# Fitting a nanobody to a bacterial STAS domain

How does a binder grip a surface that is partly greasy and partly polar? The target, a bacterial STAS domain-containing protein, offers leucine, methionine and tyrosine side chains among asparagines, serine and lysines. Covering the first group releases water favorably, while burying the second carries a cost unless hydrogen bonds or opposite charges repay it.

Target sequence: MTEMFSVDVQEKDGGVVILRTHGYLNNLLGKEIISICEEKIEAGKTHFLIDFKDTQLVNSLGISILLEVIQKLQMVGGALGSFNLSPMVNKTFIIMGLDQYSNVFTDETEAVKAYLN

Starting nanobody: QVQLQESGGGLVQAGGSLRLSCAASGRTFSIEIMGWFRQAPGTEREFVAAIFWSDGSAYYADSVKGRFTISIDKAKNTVYLQMNSLKPEDTAVYYCAAVSNDKDDDGPAYWGQGTQVTVSS

Co-folded model of the target and the binder:
């Protein structure tokens, strides 16, 4: 059975981009995320947030693509942040070191406020 | 490339116990996480419990904390779900799931065929 996934993209006032993911974050969803991020970076966006509300499962391969996104954002003075992480997703972030190279926020309000300006 | 086979479902009275098993076969060396999801008729599949293969850290949905225990036997490539103090609300098909990091596998998570648990009042 093929697991469905998708990304809803929302641009907030102040230029912050929110990616709302749905489904399993593996290589396939990771590739979609980095493709979207590359397009928005080319359009001048520098601050990105991932909403994990509807993503309960991740693997290390999908998470490794997020490290690549972080690298690309560092090159343009931007940042990647995340919010609504389940305890399982948070553990994978720690194992892969994402908590050292990106911001993990409690909720959307905190996250958006941090990246305004 | 990973096959999952559940067993141990059945009919049980409220307050009773069941133990589910899920045996993994195939390319099991790449499994990172195993877990259980359940689905009652007319609902979306919901998370129940998961365990990290590497260190045995376990995570539970709030609705089952204190009643269910997930565990692994690495030698048998098997995950277990001990379900105690069962309630009619626990009635569902229980699915085993596995998360893999095999580089040759860009596919979805692996799922078993499911085992029915029915809790009568």
């Amino acid at each position: 059975m093929t697991e469905m996934f998708s990304v809803d993209v929302q641009e907030k006032d102040g230029g912050v981009v929110i990616l709302r993911t749905h489904g399993y974050l593996n290589n396939l969803l990771g590739k979609e995320i980095i493709s979207i991020c590359e397009e928005k970076i080319e359009a001048g966006k520098t601050h990105f947030l991932i909403d994990f509300k509807d993503t309960q499962l991740v693997n290390s391969l999908g998470i490794s693509i997020l490290l690549e996104v972080i690298q690309k954002l560092q090159m343009v003075g931007g940042a990647l942040g995340s919010f609504n992480l389940s305890p399982m997703v948070n553990k994978t972030f720690i194992i892969m070191g994402l908590d050292q190279y990106s911001n993990v926020f409690t909720d959307e309000t905190e996250a958006v406020k941090a990246y305004l300006n | 490339q990973v096959q999952l086979q559940e067993s141990g479902g059945g009919l049980v009275q409220a307050g009773g116990s069941l133990r589910l098993s899920c045996a993994a076969s195939g390319r099991t060396f790449s499994i990172e996480i195993m877990g259980w999801f359940r689905q009652a008729p007319g609902t979306e599949r919901e998370f129940v419990a998961a365990i990290f293969w590497s260190d045995g850290s376990a995570y539970y949905a709030d609705s089952v904390k204190g009643r269910f225990t997930i565990s692994i036997d690495k030698a048998k490539n098997t995950v277990y779900l001990q379900m105690n103090s069962l309630k009619p609300e626990d009635t569902a098909v229980y699915y085993c799931a596995a998360v893999s990091n095999d580089k040759d596998d860009d596919g979805p998570a692996y799922w078993g065929q499911g085992t029915q648990v029915t809790v009568s009042s």

All structures and binding outcomes here come from computation, not measurement. Residues are numbered sequentially along each chain, not by an antibody scheme. Every substitution is in the nanobody, and each mutant is compared with the working design, the best one so far.

## D to K at position 106

What happens when CDR3 trades a negative charge for a positive one?

Prediction: A large loss. Binder D106 hydrogen-bonds to target N27, lies against L28 and bonds through its backbone to N26. The mutant has no reliable pose to inspect, but target K31 is nearby and may repel a lysine.

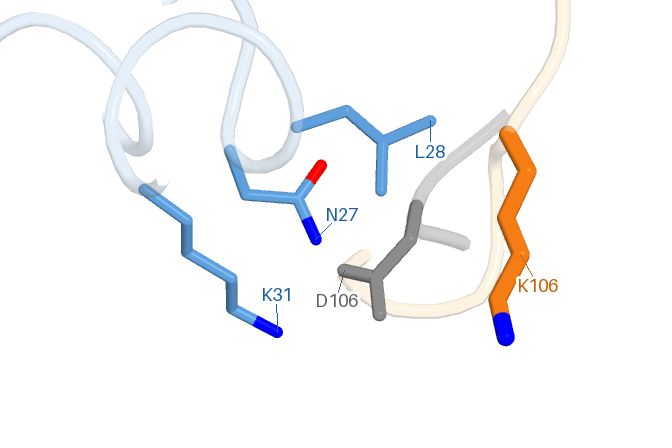
D to K at position 106 near target N27, L28 and K31, with the old side chain gray, the new one orange and target residues blue. Only one of the repeated predictions is pictured each time, with dashes for its possible hydrogen bonds; the discussion ignores those that don't recur across predictions.

## S to E at position 100

Can this CDR3 serine give way to a longer, acidic side chain?

Prediction: The mutant scores far below the working design. Binder S100 reaches target N59 through a backbone hydrogen bond, which glutamate could in principle keep. With no dependable pose for the mutant, the contacts leave the loss unexplained.

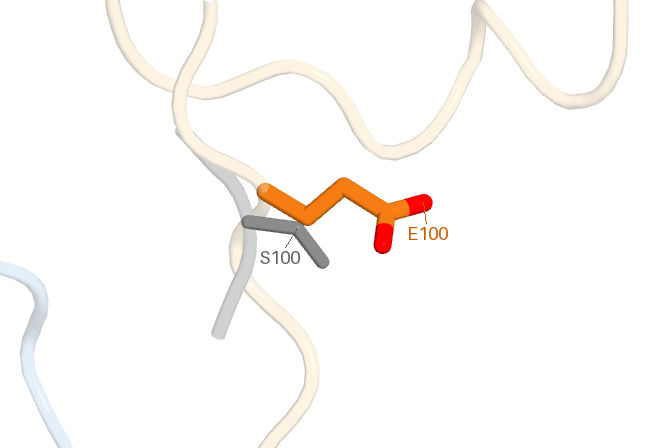
S to E at position 100, with no target residue close enough to draw.

## S to V at position 100 and N to Q at position 101

What about a branched residue and a longer amide, side by side in CDR3?

Prediction: Together they are predicted to destabilize the complex severely. The original pair hydrogen-bonds to the target, S100 through its backbone to N59 and N101 to S60. The mutant's placement is uncertain, and neither substitution can be blamed individually.

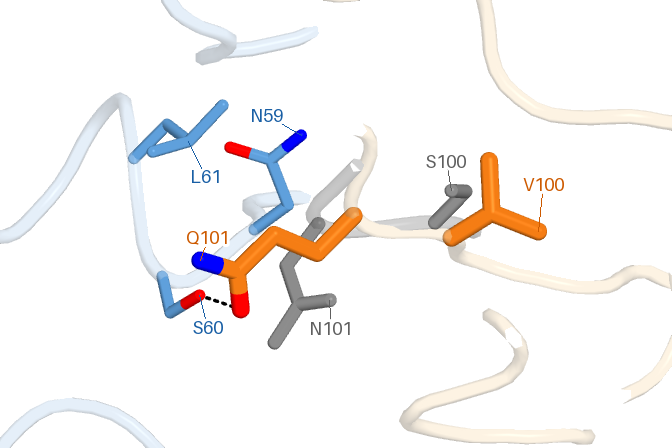
S to V at position 100 and N to Q at position 101, with target N59, S60 and L61.

## G to E at position 107

Does this CDR3 glycine have room for an acidic side chain?

Prediction: Predicted affinity is much lower. The backbone of binder G107 hydrogen-bonds to target N26, and the mutant finds no convincing pose. Glycine permits close approaches and unusual backbone angles, and the loop may need either.

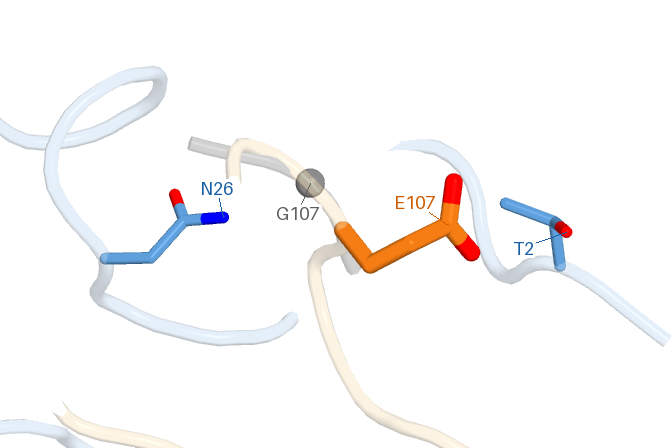
G to E at position 107, with target T2 and N26.

## F to I at position 52

Can a branched hydrocarbon replace an aromatic ring in CDR2?

Prediction: The substitution brings a large predicted loss. Binder F52 rests against target M88, K91 and I95. The isoleucine mutant cannot be placed with confidence; its smaller side chain probably fails to span the patch that the flat ring covers.

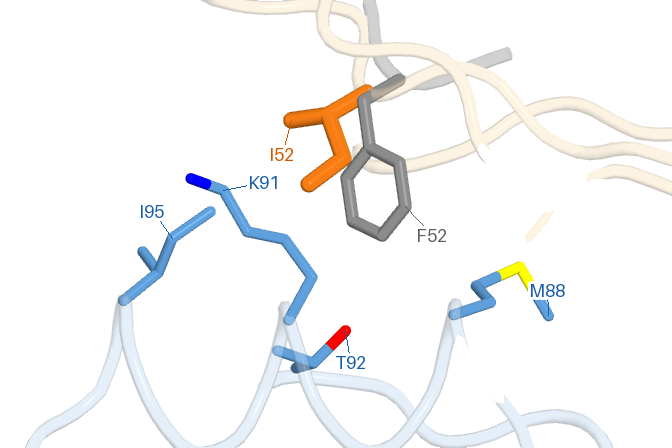
F to I at position 52, with target M88, K91, T92 and I95.

## D to N at position 106 and A to V at position 109

What follows when CDR3 loses a charge and enlarges a small hydrophobic residue?

Prediction: A gain, and this mutant becomes the working design. Binder N106 keeps the aspartate's contacts with target N26, N27 and L28 and adds packing against N27. Binder V109 still meets target Y24, but lacks the alanine's backbone bond to E3. Elsewhere, binder K103 now meets target L61, while binder F37 leaves target L57.

A neutral amide may be cheaper to bury, and valine may cover more of the tyrosine, but their contributions cannot be separated.

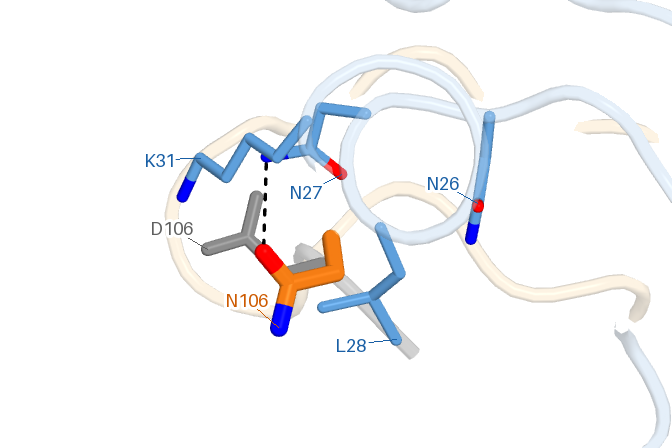
D to N at position 106, with target N26, N27, L28 and K31.

## K to R at position 103

Does it matter which basic residue occupies this CDR3 position?

Prediction: The mutant scores about level with the working design, so lysine stays. Both side chains lie against target L61, presumably using their hydrocarbon stems. The backbone bond from binder position 109 to target E3 returns, without evident benefit.

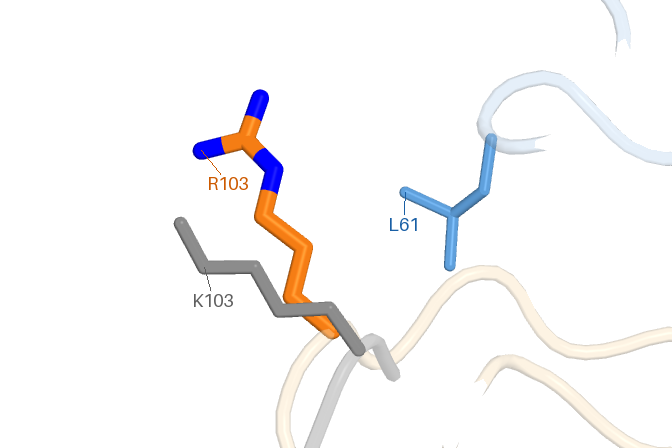
K to R at position 103, with target L61.

## G to L at position 107

How does a bulky, uncharged residue fare in the glycine's place?

Prediction: It is predicted to destabilize the complex greatly. In the working design, the backbone of binder G107 hydrogen-bonds to target Y24 and N59. No trustworthy pose emerges with leucine. Since glutamate also fares badly, the likely obstacle is size or backbone geometry rather than charge.

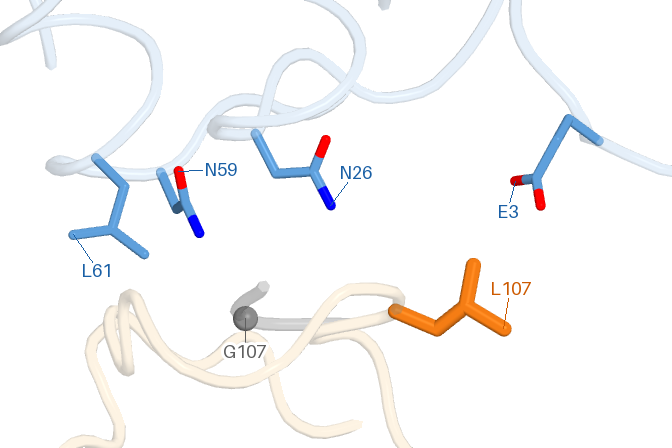
G to L at position 107, laid onto the earlier design's pose, with target E3, N26, N59 and L61.

## I to L at position 33

What does moving a side chain's branch point do in CDR1?

Prediction: Predicted affinity is higher, and L33 joins the working design. Binder I33 only grazes target V58 and T92, and leucine instead brushes L57. Meanwhile, binder N101 loses its hydrogen bond to target S60. These contacts do not explain the gain, though leucine's shape may suit the space better.

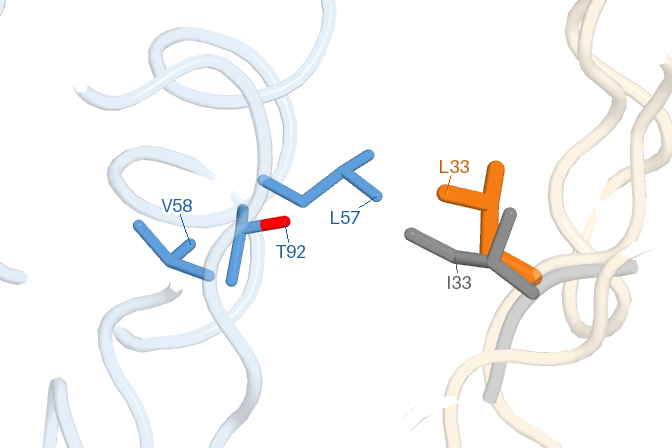
I to L at position 33, with target L57, V58 and T92.

## K to R at position 103, alongside L33

Does arginine behave differently once CDR1 has changed?

Prediction: Predicted affinity is essentially unchanged, and lysine remains. Either binder residue makes only glancing contact with target L61, which gives the two little chance to differ.

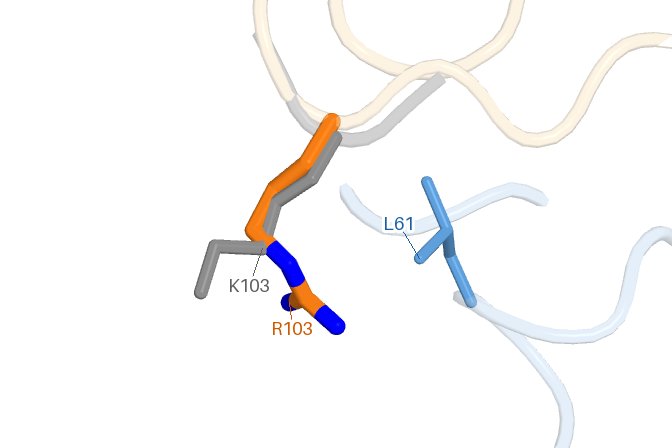
K to R at position 103, with target L61.

## F to Y at position 52

What if the CDR2 ring stays and acquires a hydroxyl?

Prediction: The mutant scores below the working design. Binder Y52 still lies against target K91 and I95, and it hydrogen-bonds to T92 and the backbone of M88, but it gives up phenylalanine's packing on M88. The new bonds may not repay that loss and the cost of stripping water from the hydroxyl. Together with the isoleucine result, this suggests a preference for a broad, wholly nonpolar ring.

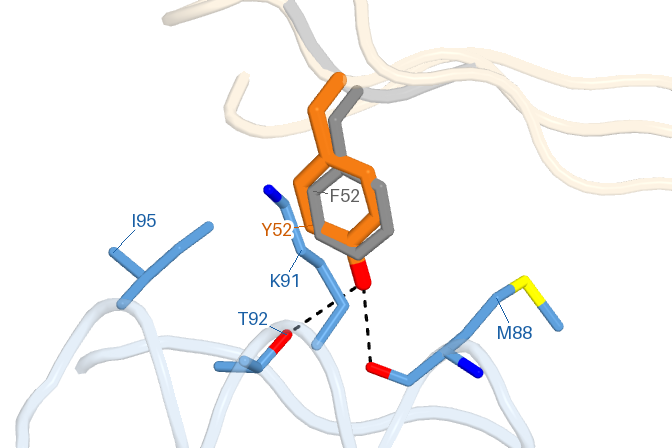
F to Y at position 52, with target M88, K91, T92 and I95.

## V to L at position 109

What comes of lengthening this hydrophobic CDR3 side chain?

Prediction: Leucine is predicted to stabilize the complex and is carried forward. Binder V109 packs against target Y24 and, in the working design, bonds through its backbone to E3. L109 drops that bond but reaches both Y24 and L57. The wider hydrophobic cover probably accounts for the gain.

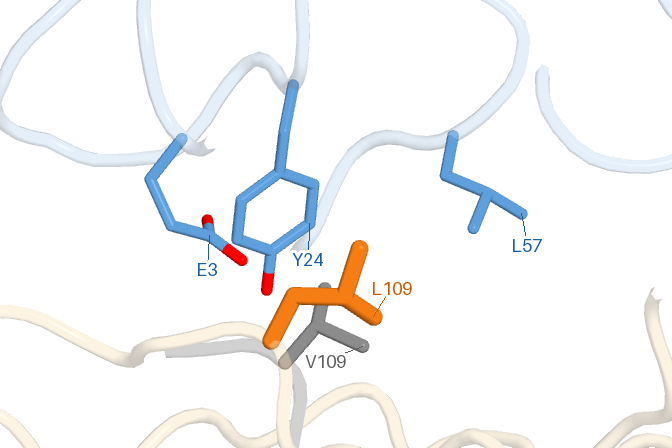
V to L at position 109, with target E3, Y24 and L57.

## G to D at position 56 and K to R at position 103

What does an added acid in CDR2 do when paired with arginine in CDR3?

Prediction: There is no appreciable predicted gain or loss, and neither substitution is kept. Binder position 56 has no lasting contact with the target as glycine or aspartate. Binder R103 rests on target L61 just as lysine does.

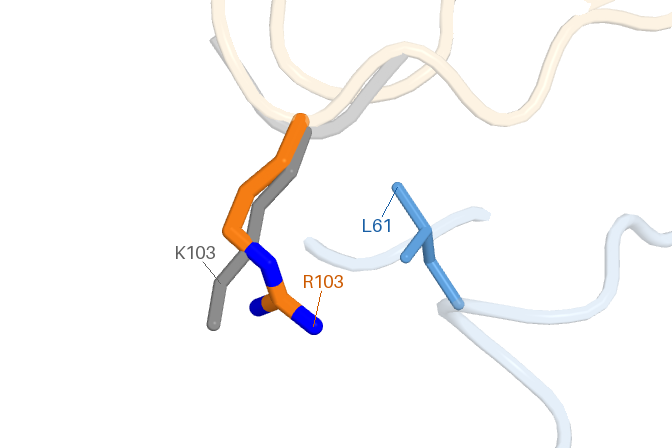
K to R at position 103, with target L61.

## K to R at position 103, alongside L33 and L109

And what does arginine do alone on this background?

Prediction: The two designs score about the same, so the working design stands. Packing against target L61 persists. A leucine offers no hydrogen-bond partner on its side chain, which may be why arginine's larger polar tip adds nothing.

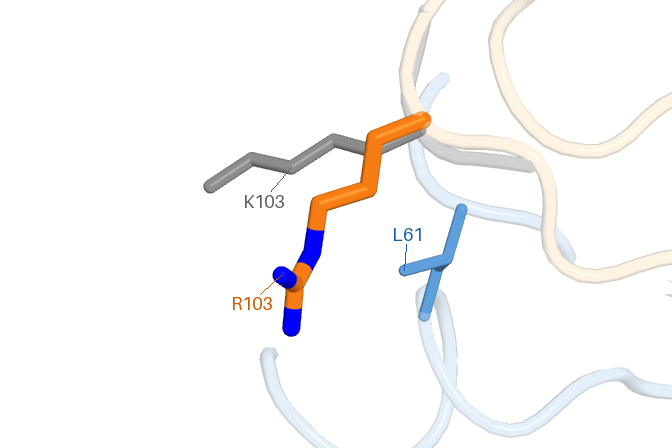
K to R at position 103, with target L61.

## L to R at position 33 and D to T at position 102

Can CDR1 take on a positive charge while CDR3 sheds a negative one?

Prediction: The pair scores far below the working design. By now binder L33 packs against target M88, while binder D102 only skims target L61. The mutant has no credible pose. Forcing a charge into hydrophobic surroundings is a plausible cause, but the threonine may also contribute.

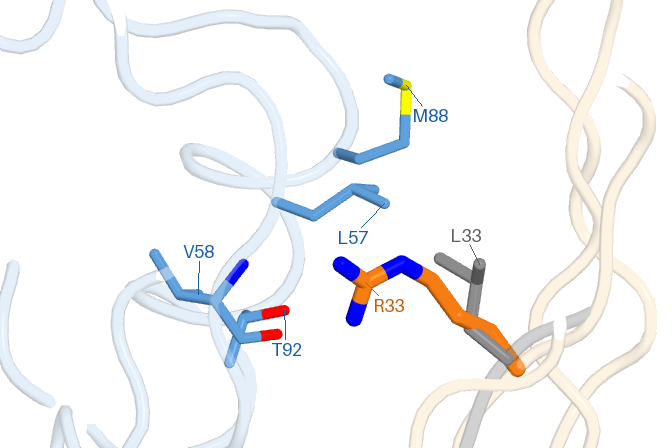
L to R at position 33, laid onto the earlier design's pose, with target L57, V58, M88 and T92.

## S to E at position 100, alongside L33, N106 and L109

How does glutamate fare with these substitutions in place?

Prediction: Once more, a large predicted loss. This time there is a pose: binder E100 retains the backbone bond to target N59, but binder K103 comes away from target L61. The side chain has no close target neighbor, so it may act by altering the shape of CDR3.

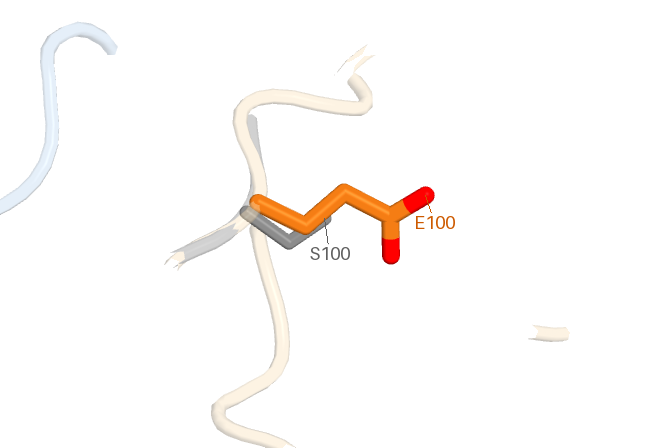
S to E at position 100, with no target residue close enough to draw.

## S to R at position 100

What about the opposite charge at the same position?

Prediction: Predicted affinity is lower, though the drop is smaller than with glutamate. The backbone bond to target N59 survives, and binder N101 replaces K103 against target L61. Every mutant with a larger residue here loses ground, suggesting that small serine helps the loop keep its shape.

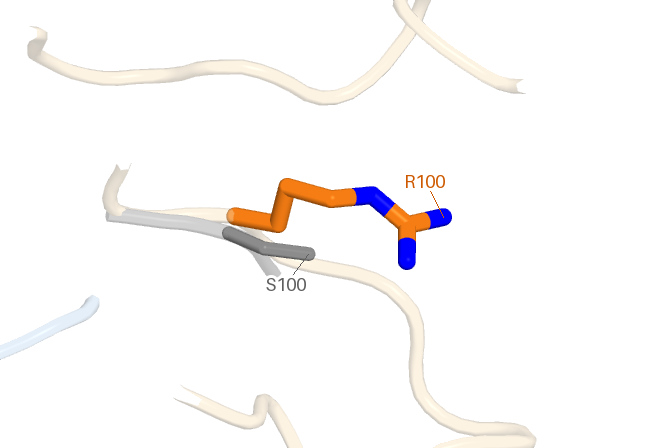
S to R at position 100, with no target residue close enough to draw.

## The resulting design

The best design overall carries I to L at position 33, D to N at position 106 and A to L at position 109, reached by way of valine. It scores far above the starting nanobody, and its interface is predicted with confidence.

Final sequence: QVQLQESGGGLVQAGGSLRLSCAASGRTFSIELMGWFRQAPGTEREFVAAIFWSDGSAYYADSVKGRFTISIDKAKNTVYLQMNSLKPEDTAVYYCAAVSNDKDDNGPLYWGQGTQVTVSS

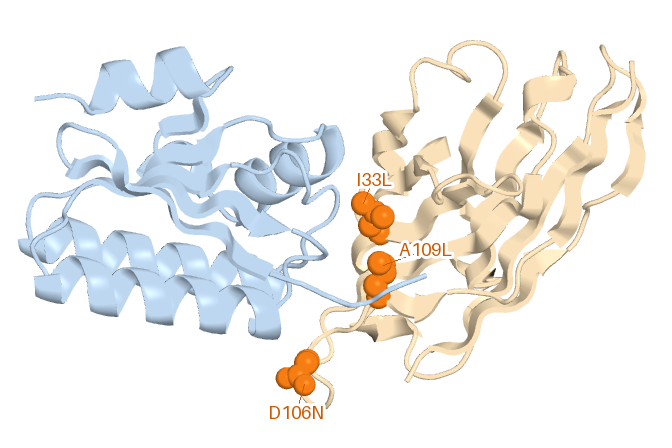
The final complex, with the target pale blue, the binder pale orange and the side chains that differ from the start as orange spheres.

## What does this target want from a binder?

The predictions favor nonpolar cover for two target patches. Around target M88, binder L33, F47, A50, F52 and Y59 gather, with phenylalanine preferred at 52. Over target Y24 and L57 lie binder V99 and L109, with F37 also meeting L57; leucine's reach is favored at 109.

Polar contacts complete the modelled interface. Binder E32 hydrogen-bonds to target S60, and binder W111 to target E3. Target K91 forms a salt bridge with binder D55 and a hydrogen bond with binder S57. These residues are never varied, so their importance is inferred from the structure alone.

In CDR3, the predictions favor serine at 100 and glycine at 107, whose backbones bond to the target. Asparagine suits 106, although its benefit is never isolated, and lysine or arginine serves equally at 103. The predictions disfavor larger residues at 100 and 107, lysine at 106, isoleucine or tyrosine at 52 and, less certainly, arginine at 33.